Side-chain changes in a nanobody modelled against a poppy glutathione transferase

The target was a glutathione transferase from Papaver, or possibly one domain of it, and the starting design was a nanobody of 124 residues.

Target sequence: MEDLKLYGVWYSPFVCRVKCALQLKGLNHEYIEEDLSNKSDLLLKYNPVHKKIPILVHAGKPIVESLIILEYIDETWPDKYQLLPKDPYERSNARFWAKFLQDKESTFWSLVLVTEETKEKTVNEVIEVLRTLEEHGLGDKKFFGGDDIGFTDLAIGIGIHWMKVIEELKGVKIFETRTLLQAWIERFNEVPVVKENLPSYNELVAHYKSRWG

Starting design: QVQLVESGGGLVQPGGSLRLSCAASGFTPFIIGWAWFRQAPGKEREGVSWLDTDDGTTTYVDSVKDRFTISRHNANNTVYLQMNMLKPEDTAIYYCAARVEVPWSGSITTEDYWGQGTQVTVSS

Modelled complex:
Amino acid sequence: MEDLKLYGVWYSPFVCRVKCALQLKGLNHEYIEEDLSNKSDLLLKYNPVHKKIPILVHAGKPIVESLIILEYIDETWPDKYQLLPKDPYERSNARFWAKFLQDKESTFWSLVLVTEETKEKTVNEVIEVLRTLEEHGLGDKKFFGGDDIGFTDLAIGIGIHWMKVIEELKGVKIFETRTLLQAWIERFNEVPVVKENLPSYNELVAHYKSRWG
Amino acid sequence: QVQLVESGGGLVQPGGSLRLSCAASGFTPFIIGWAWFRQAPGKEREGVSWLDTDDGTTTYVDSVKDRFTISRHNANNTVYLQMNMLKPEDTAIYYCAARVEVPWSGSITTEDYWGQGTQVTVSS
């Protein structure tokens, strides 16, 4: 037993990233569902600075921030499923694209804020981010990680499930058909670990409908 | 960032009514709950009413049940507190609050935002 506890909420893409990474590594964990409207004493103890989830507690020691947690998992169990490339140049590229998406997260979330006047402009900005990811990040590769999913695929691919919820609830179209990116999205979602850990699309729609619909 | 601006306070006689408004701007689609609090002179701030954004459930402190009603208008990002049968003990500064669920930077949490308050005075 690895003595791993994961604090989260079921509707978080960031928690889902960690669940996928743990399962890829073949690591068992205890999952603890939090209520962010009534944060537990343990949540406040383990992440007093930001008071955010996910929190991975390994042998009593908290690790916070989903991408930092992924790197921690990869470094702690380097002989299991590899998330980041070992080659320094390839490793830097994997981190760059994850950071690129993280730096653009506010652009994607602005879709939830659109008005009739801002919708077209906001959608176009998001499409350009997606085109950049396709052309310069993914290219002709099967996954960002090459033949198998890796750190960058988890960083980018999990959130797309939530972006599709935004498409439905806000009546926007940001994913272009017949693209290499769309083909990658379909491949990624069929990876068993991903399929098993993504929350139900319909449950996510129901969860966000009163807020975004 | 969410900004909240209360209005509708004032002076009213016992038995009268007031309708408080709280207009929200900023990241309003991330609001998961609304509340009204009040603080009488020399007393601690106390919760008055709550509204859950997801299911519409409303909750009230016992002293205002059947007299106060919390409601909201989605199109205007505005919540209201209809206060009927006002009593001198309802005199207080009334504060609007919103709980926001913030999904940034690879993690998620909630944060609470408060308005500046609006004075309600019920003269005896």

All structures and binding outcomes described here were predicted by computer, not measured. Residues are numbered sequentially along each chain, not by an antibody scheme.

The nanobody began with all three of its binding loops on the target. In CDR1, Phe27, Pro29 and Phe30 covered a hydrophobic helical patch formed by the target's Trp109, Val112 and Leu113. Asp54 of CDR2 and Glu101 of CDR3 each made a salt bridge with target Arg211. The rest of CDR3 ran past target Trp109 toward Leu36 and Lys39, forming backbone hydrogen bonds with target Glu105, Ser66 and Ile53 along the way. Each round mutated the baseline, meaning the best binder so far, and was judged against it.

1. The first mutation was Gly106→Ile in CDR3, where the glycine hydrogen-bonded through its backbone to target Ser66. With isoleucine there, the binder was predicted to bind less avidly, and the baseline stood. The new side chain touched target Glu65, Leu67 and Gln102, and the bonds to Ser66 survived, but the binder's Ser107 lost its contacts with target Lys52 and Glu65. Accommodating a side chain may have disturbed the neighboring loop.

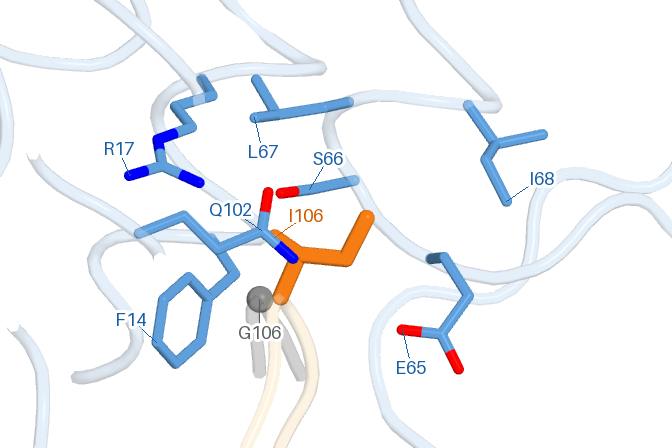
Gly106→Ile near target Glu65, Ser66, Leu67 and Gln102, with the old residue in gray, the new in orange and the target's residues in blue. Each close-up shows one of several predicted models, with close polar atoms joined by dashes; the text counts only contacts that most of the models share.

2. Thr110→Leu replaced a CDR3 threonine that lay against target Leu36 and hydrogen-bonded to its backbone and to Lys39. The mutation seemed favorable to predicted binding and was carried forward. Leucine gave up those bonds but packed against both target Leu36 and Lys51, pairing its backbone with that of Lys51. The binder's Ile32 and Asp52 also reached target Ser37, while its Arg99 let go of it. A longer nonpolar side chain probably suited the space between the target's leucine and the hydrocarbon stem of its lysine.

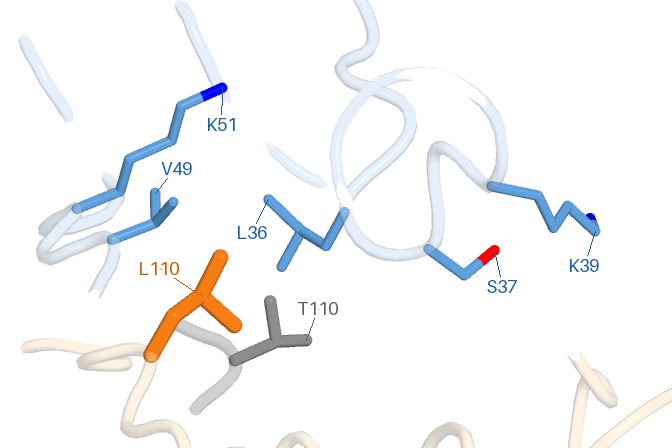
Thr110→Leu beside target Leu36, Lys39 and Lys51.

3. Asp54→Tyr and Gly106→Asp were made together. The aspartate had engaged target Ser210 and Arg211, and the glycine backbone Ser66 and Glu105. The double mutant was a far weaker predicted hit than the baseline and was discarded. The model could not place it reliably. Removing a salt bridge and introducing an acid near target Glu105 were both plausible costs, but their effects could not be separated.

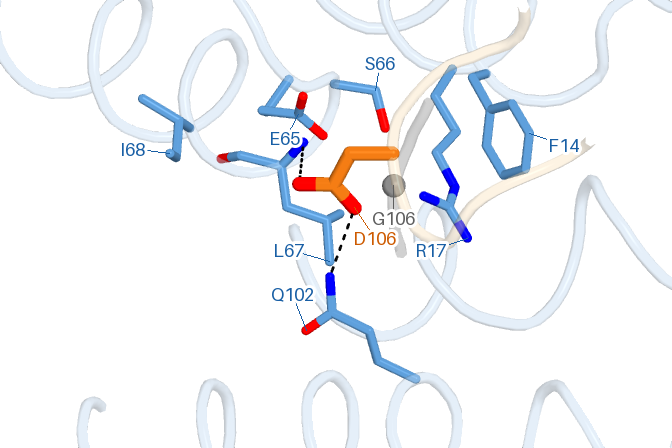
Gly106→Asp amid target Arg17, Glu65, Ser66 and Gln102.

4. Leu110→Val shortened the CDR3 side chain that rested on target Leu36 and Lys51. With valine, the binder was expected to bind far less avidly, so leucine stayed. The pose shifted: valine kept target Leu36 but lost Lys51, and its backbone bonded to Lys39, as threonine's had. In this baseline, the shorter, β-branched residue apparently did not hold the arrangement that leucine had brought.

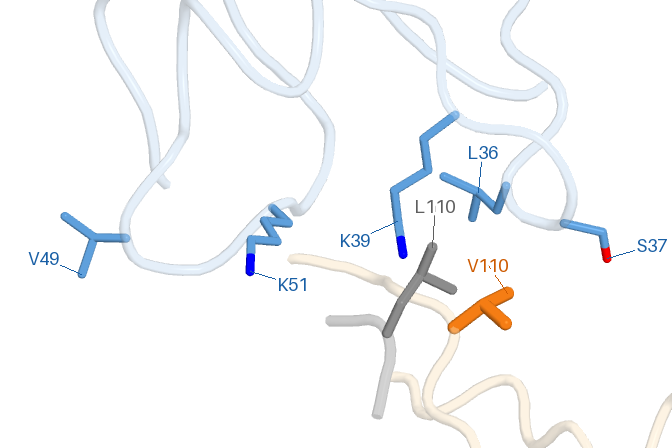
Leu110→Val beside target Leu36, Lys39 and Lys51.

5. Glu101→Asn altered the CDR3 residue that packed against and hydrogen-bonded to target Tyr11 while forming a salt bridge with Arg211. The mutation appeared unfavorable to predicted binding and was not kept. Asparagine only grazed target Tyr11, Leu36 and Arg211. Being shorter and neutral, it probably lacked both the reach and the charge to serve the two partners.

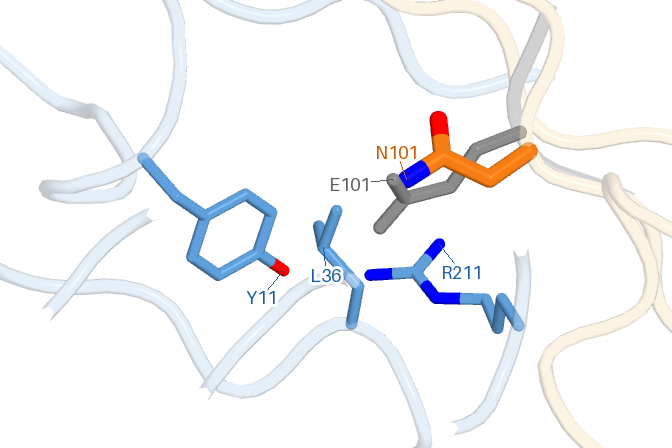
Glu101→Asn among target Tyr11, Leu36 and Arg211.

6. Ser105→Tyr enlarged a CDR3 residue whose backbone hydrogen-bonded to target Glu105. This binder was a much weaker computed hit than the baseline, and serine was retained. No dependable pose emerged, so the new contacts were unknown. An aromatic ring may have been too large for a stretch of loop lying so close to the target.

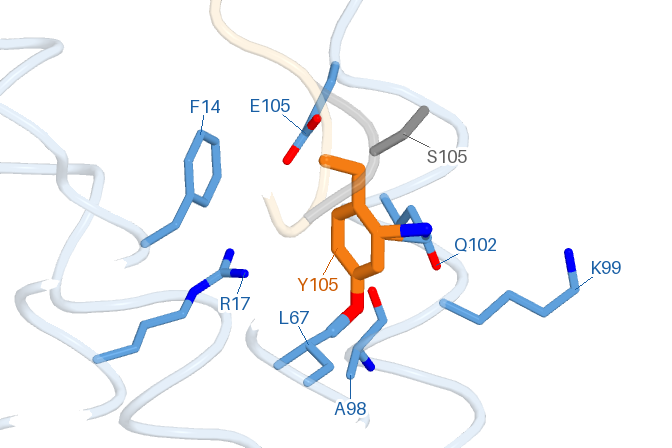
Ser105→Tyr near target Phe14, Arg17, Gln102 and Glu105.

7. Trp50→Ile removed a CDR2 ring that touched target Ser37, Lys39, Leu42 and Leu43. With isoleucine, the binder was predicted to bind about as before, and the baseline was unchanged. The smaller side chain still met target Lys39 and Leu43, suggesting that the ring's additional coverage contributed little.

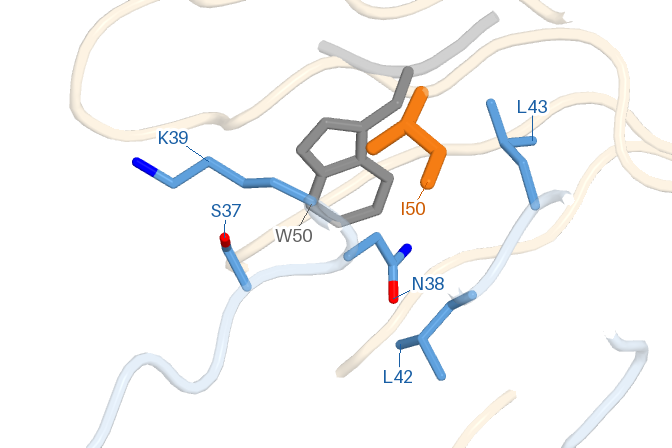
Trp50→Ile beside target Ser37, Lys39, Leu42 and Leu43.

8. Pro29→Ile changed the CDR1 proline that sat on target Val112 and Leu113. It proved strongly unfavorable to modelled binding and was dropped. Isoleucine touched the same two residues, but the binder's Phe30 lost target Val112, and its Ile32 and Asp52 lost Ser37. Because the local packing persisted, the likelier explanation was that proline's ring, which restricts the backbone, had helped shape CDR1.

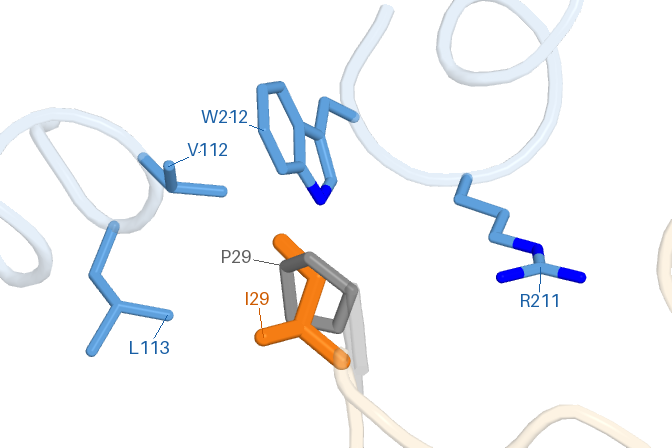
Pro29→Ile against target Val112 and Leu113, near Arg211 and Trp212.

9. Gly33→Leu in CDR1 was combined with Thr53→Val in CDR2. The glycine had no consistent contact with the target, and the threonine only brushed Ser210. The double mutant was a stronger predicted hit and became the baseline. Leu33 packed against target Ser37 and Leu42, and Val53 against Arg211. Each added nonpolar contact where there had been almost none, though neither could be credited alone.

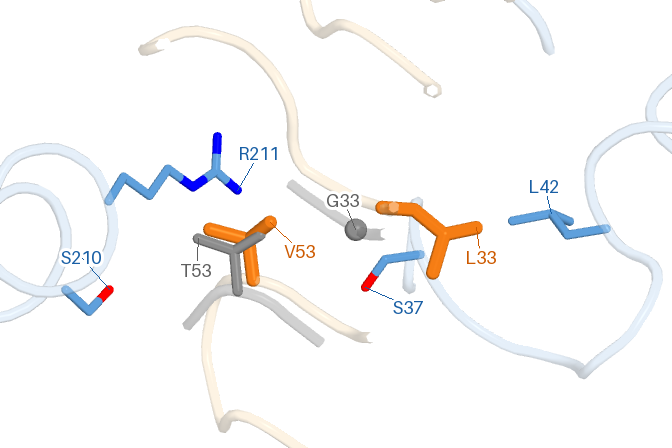
Gly33→Leu and Thr53→Val with target Ser37, Leu42, Ser210 and Arg211.

10. Ser107→Asn and Leu110→Val were paired in CDR3. The serine had been in only faint contact with target Glu65 and its surroundings, while the leucine lay on Leu36 and Lys51. With both mutations, the binder was expected to bind much like the baseline, which was kept. Asn107 packed against target Glu65, and valine, unlike in round 4, preserved the packing and backbone bond with Lys51. Holding that arrangement may have mattered more than leucine itself; either Asn107 or the round 9 mutations could have supported it.

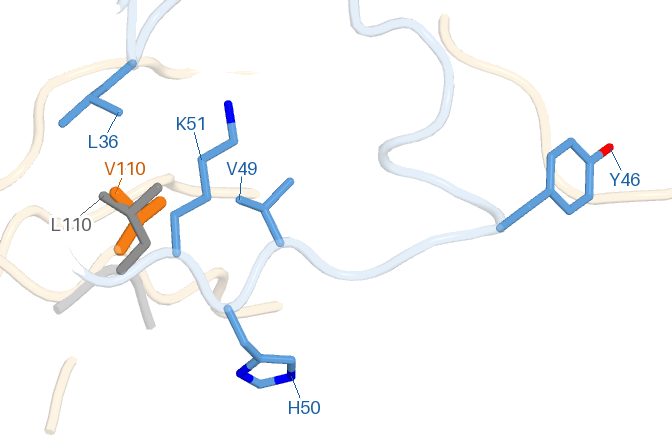
Leu110→Val near target Leu36, Val49 and Lys51.

11. Phe30→His changed the CDR1 ring that covered target Trp109, Val112 and Leu113. The mutation seemed unfavorable to predicted binding, and phenylalanine remained. Histidine kept target Trp109 and Val112 but lost Leu113. A smaller, more polar ring was presumably a poorer match for this hydrophobic patch.

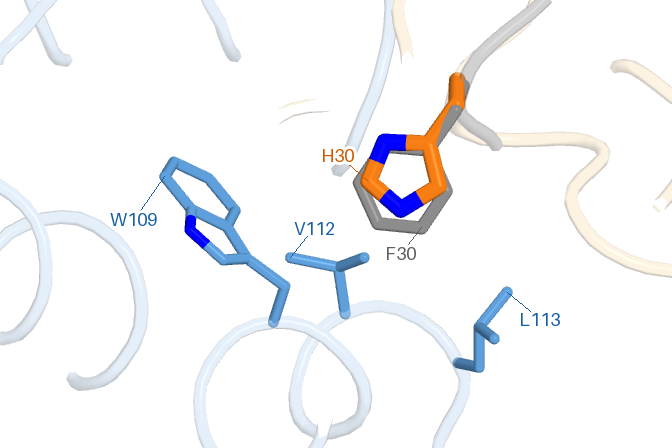
Phe30→His over target Trp109, Val112 and Leu113.

12. Asp52→Asn neutralized a CDR2 residue that hydrogen-bonded to target Ser37. The resulting binder was a stronger computed hit and took over as the baseline. Asparagine scarcely met Ser37, while the binder's Thr109 gained a hydrogen bond to target Lys52. The local contacts did not explain the gain, although an amide can be less costly than a carboxylate to shield from water.

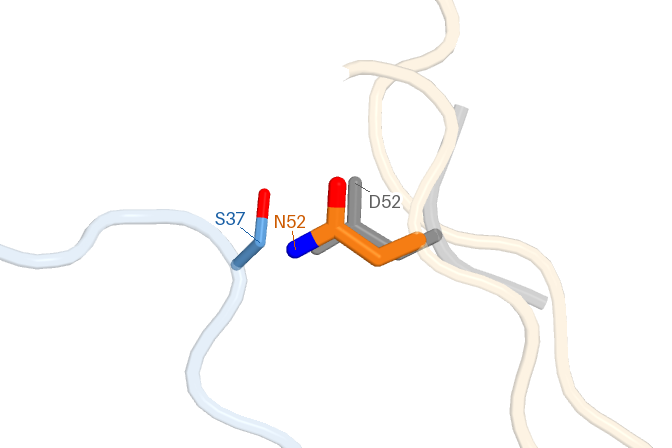
Asp52→Asn beside target Ser37.

13. Gly106→Ile was joined by Leu110→Asp, changing the CDR3 residues that bonded to target Ser66 and Glu105 and packed against Leu36 and Lys51, respectively. With this pair, the binder was predicted to bind far less avidly, and both were discarded. The pose moved: the Ile106 backbone paired with target Ile53 instead of Ser66, and Asp110 hardly reached Leu36. Isoleucine had already been unfavorable alone, and placing a charge beside the target's leucine may have added to the cost.

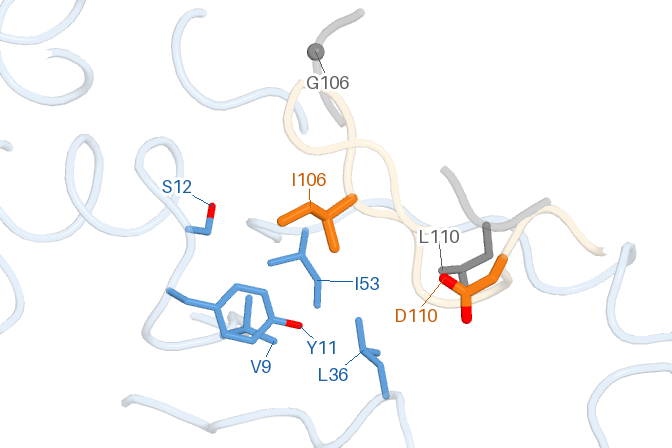
Gly106→Ile and Leu110→Asp near target Tyr11, Leu36 and Ile53, with the old binder superimposed on the new pose.

14. Pro29→Ala and Leu110→Val trimmed two binder residues, the first lying on target Val112 and Leu113 and the second on Leu36 and Lys51. The combination appeared highly unfavorable to modelled binding and was not adopted. In a shifted pose, alanine retained only target Val112 and valine only Leu36. The result echoed rounds 4 and 8 but did not show which mutation mattered more.

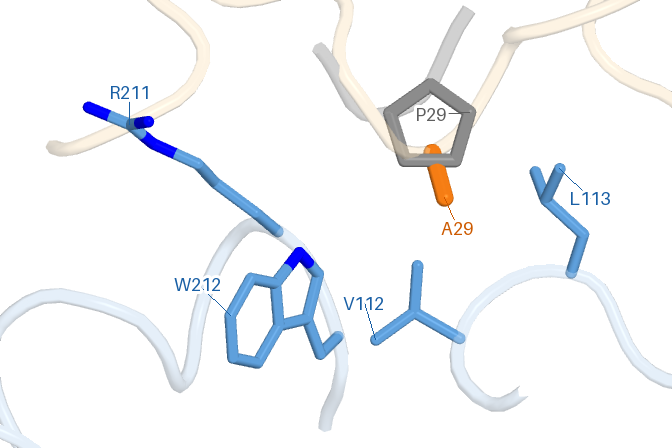
Pro29→Ala near target Val112, Leu113 and Trp212.

15. Phe30→His was tried in the baseline that now carried Asn52, where phenylalanine still covered target Trp109, Val112 and Leu113. The mutant was a weaker predicted hit and was set aside. This time histidine made only glancing contact with target Trp109 and Val112, and new hydrogen bonds elsewhere, to Ser210 and Gln102, evidently did not compensate. The agreement with round 11 strengthened the case for a hydrophobic ring here.

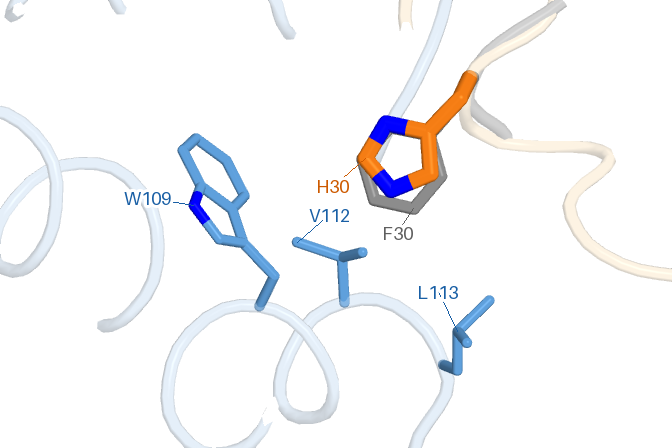
Phe30→His beside target Trp109, Val112 and Leu113.

16. Gly106→Phe put a ring on the CDR3 residue whose backbone bonded to target Ser66 and Glu105. With phenylalanine, the binder was expected to bind less avidly, and glycine stayed. The bonds persisted, and the new residue touched target Phe14, Arg17, Leu67, Leu101, Gln102 and Glu105. However, binder residues Asp54, Ile108 and Thr109 lost contacts with target Arg211, Ser12 and Lys52, respectively. As with isoleucine, there was room for a side chain, but apparently at the expense of the fit elsewhere.

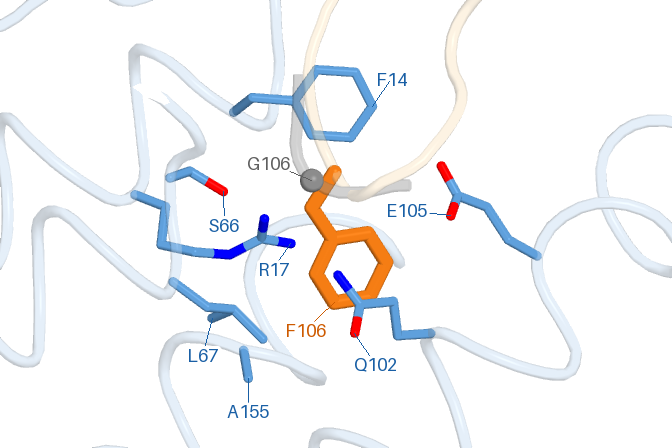
Gly106→Phe among target Phe14, Arg17, Ser66, Leu67, Gln102 and Glu105.

The best design overall was that of round 12, carrying Gly33→Leu, Asp52→Asn, Thr53→Val and Thr110→Leu. Its interface was modelled with confidence, and its predicted binding was far better than that of the starting design.

Final design: QVQLVESGGGLVQPGGSLRLSCAASGFTPFIILWAWFRQAPGKEREGVSWLNVDDGTTTYVDSVKDRFTISRHNANNTVYLQMNMLKPEDTAIYYCAARVEVPWSGSITLEDYWGQGTQVTVSS

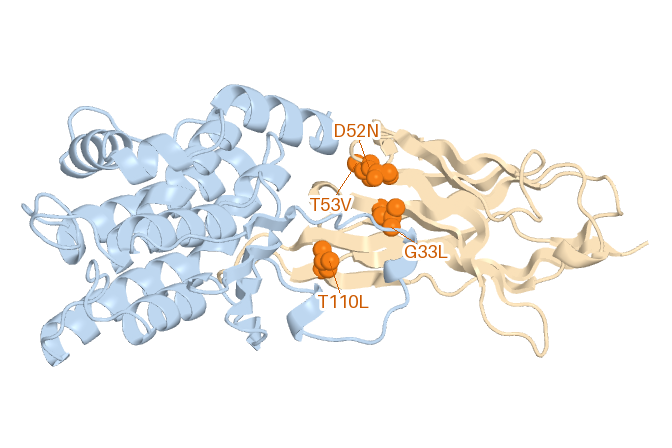
The final complex, with the target in pale blue, the binder in pale orange and the side chains that differ from the start as orange spheres.

For this target, the predictions favored hydrophobic cover of the Trp109, Val112 and Leu113 patch, with proline at binder position 29 and phenylalanine at 30. They favored glutamate at 101, linking target Tyr11 and Arg211; the binder's Asp54 shared that arginine but was never changed alone. Along CDR3, they favored small residues at 105 and 106, whose backbones bonded to target Glu105 and Ser66. At 110, leucine was the most dependable way to engage target Leu36 and Lys51, with valine tolerated in only one setting. Nonpolar residues at 33 and 53 helped as a pair, neutral asparagine was preferred to aspartate at 52, and position 50 accepted a smaller hydrophobic side chain.

The predictions argued against replacing the binder's Pro29, making position 30 more polar, exchanging Glu101 for a short neutral residue, and adding bulk at 105 or 106, even where that bulk made new contacts.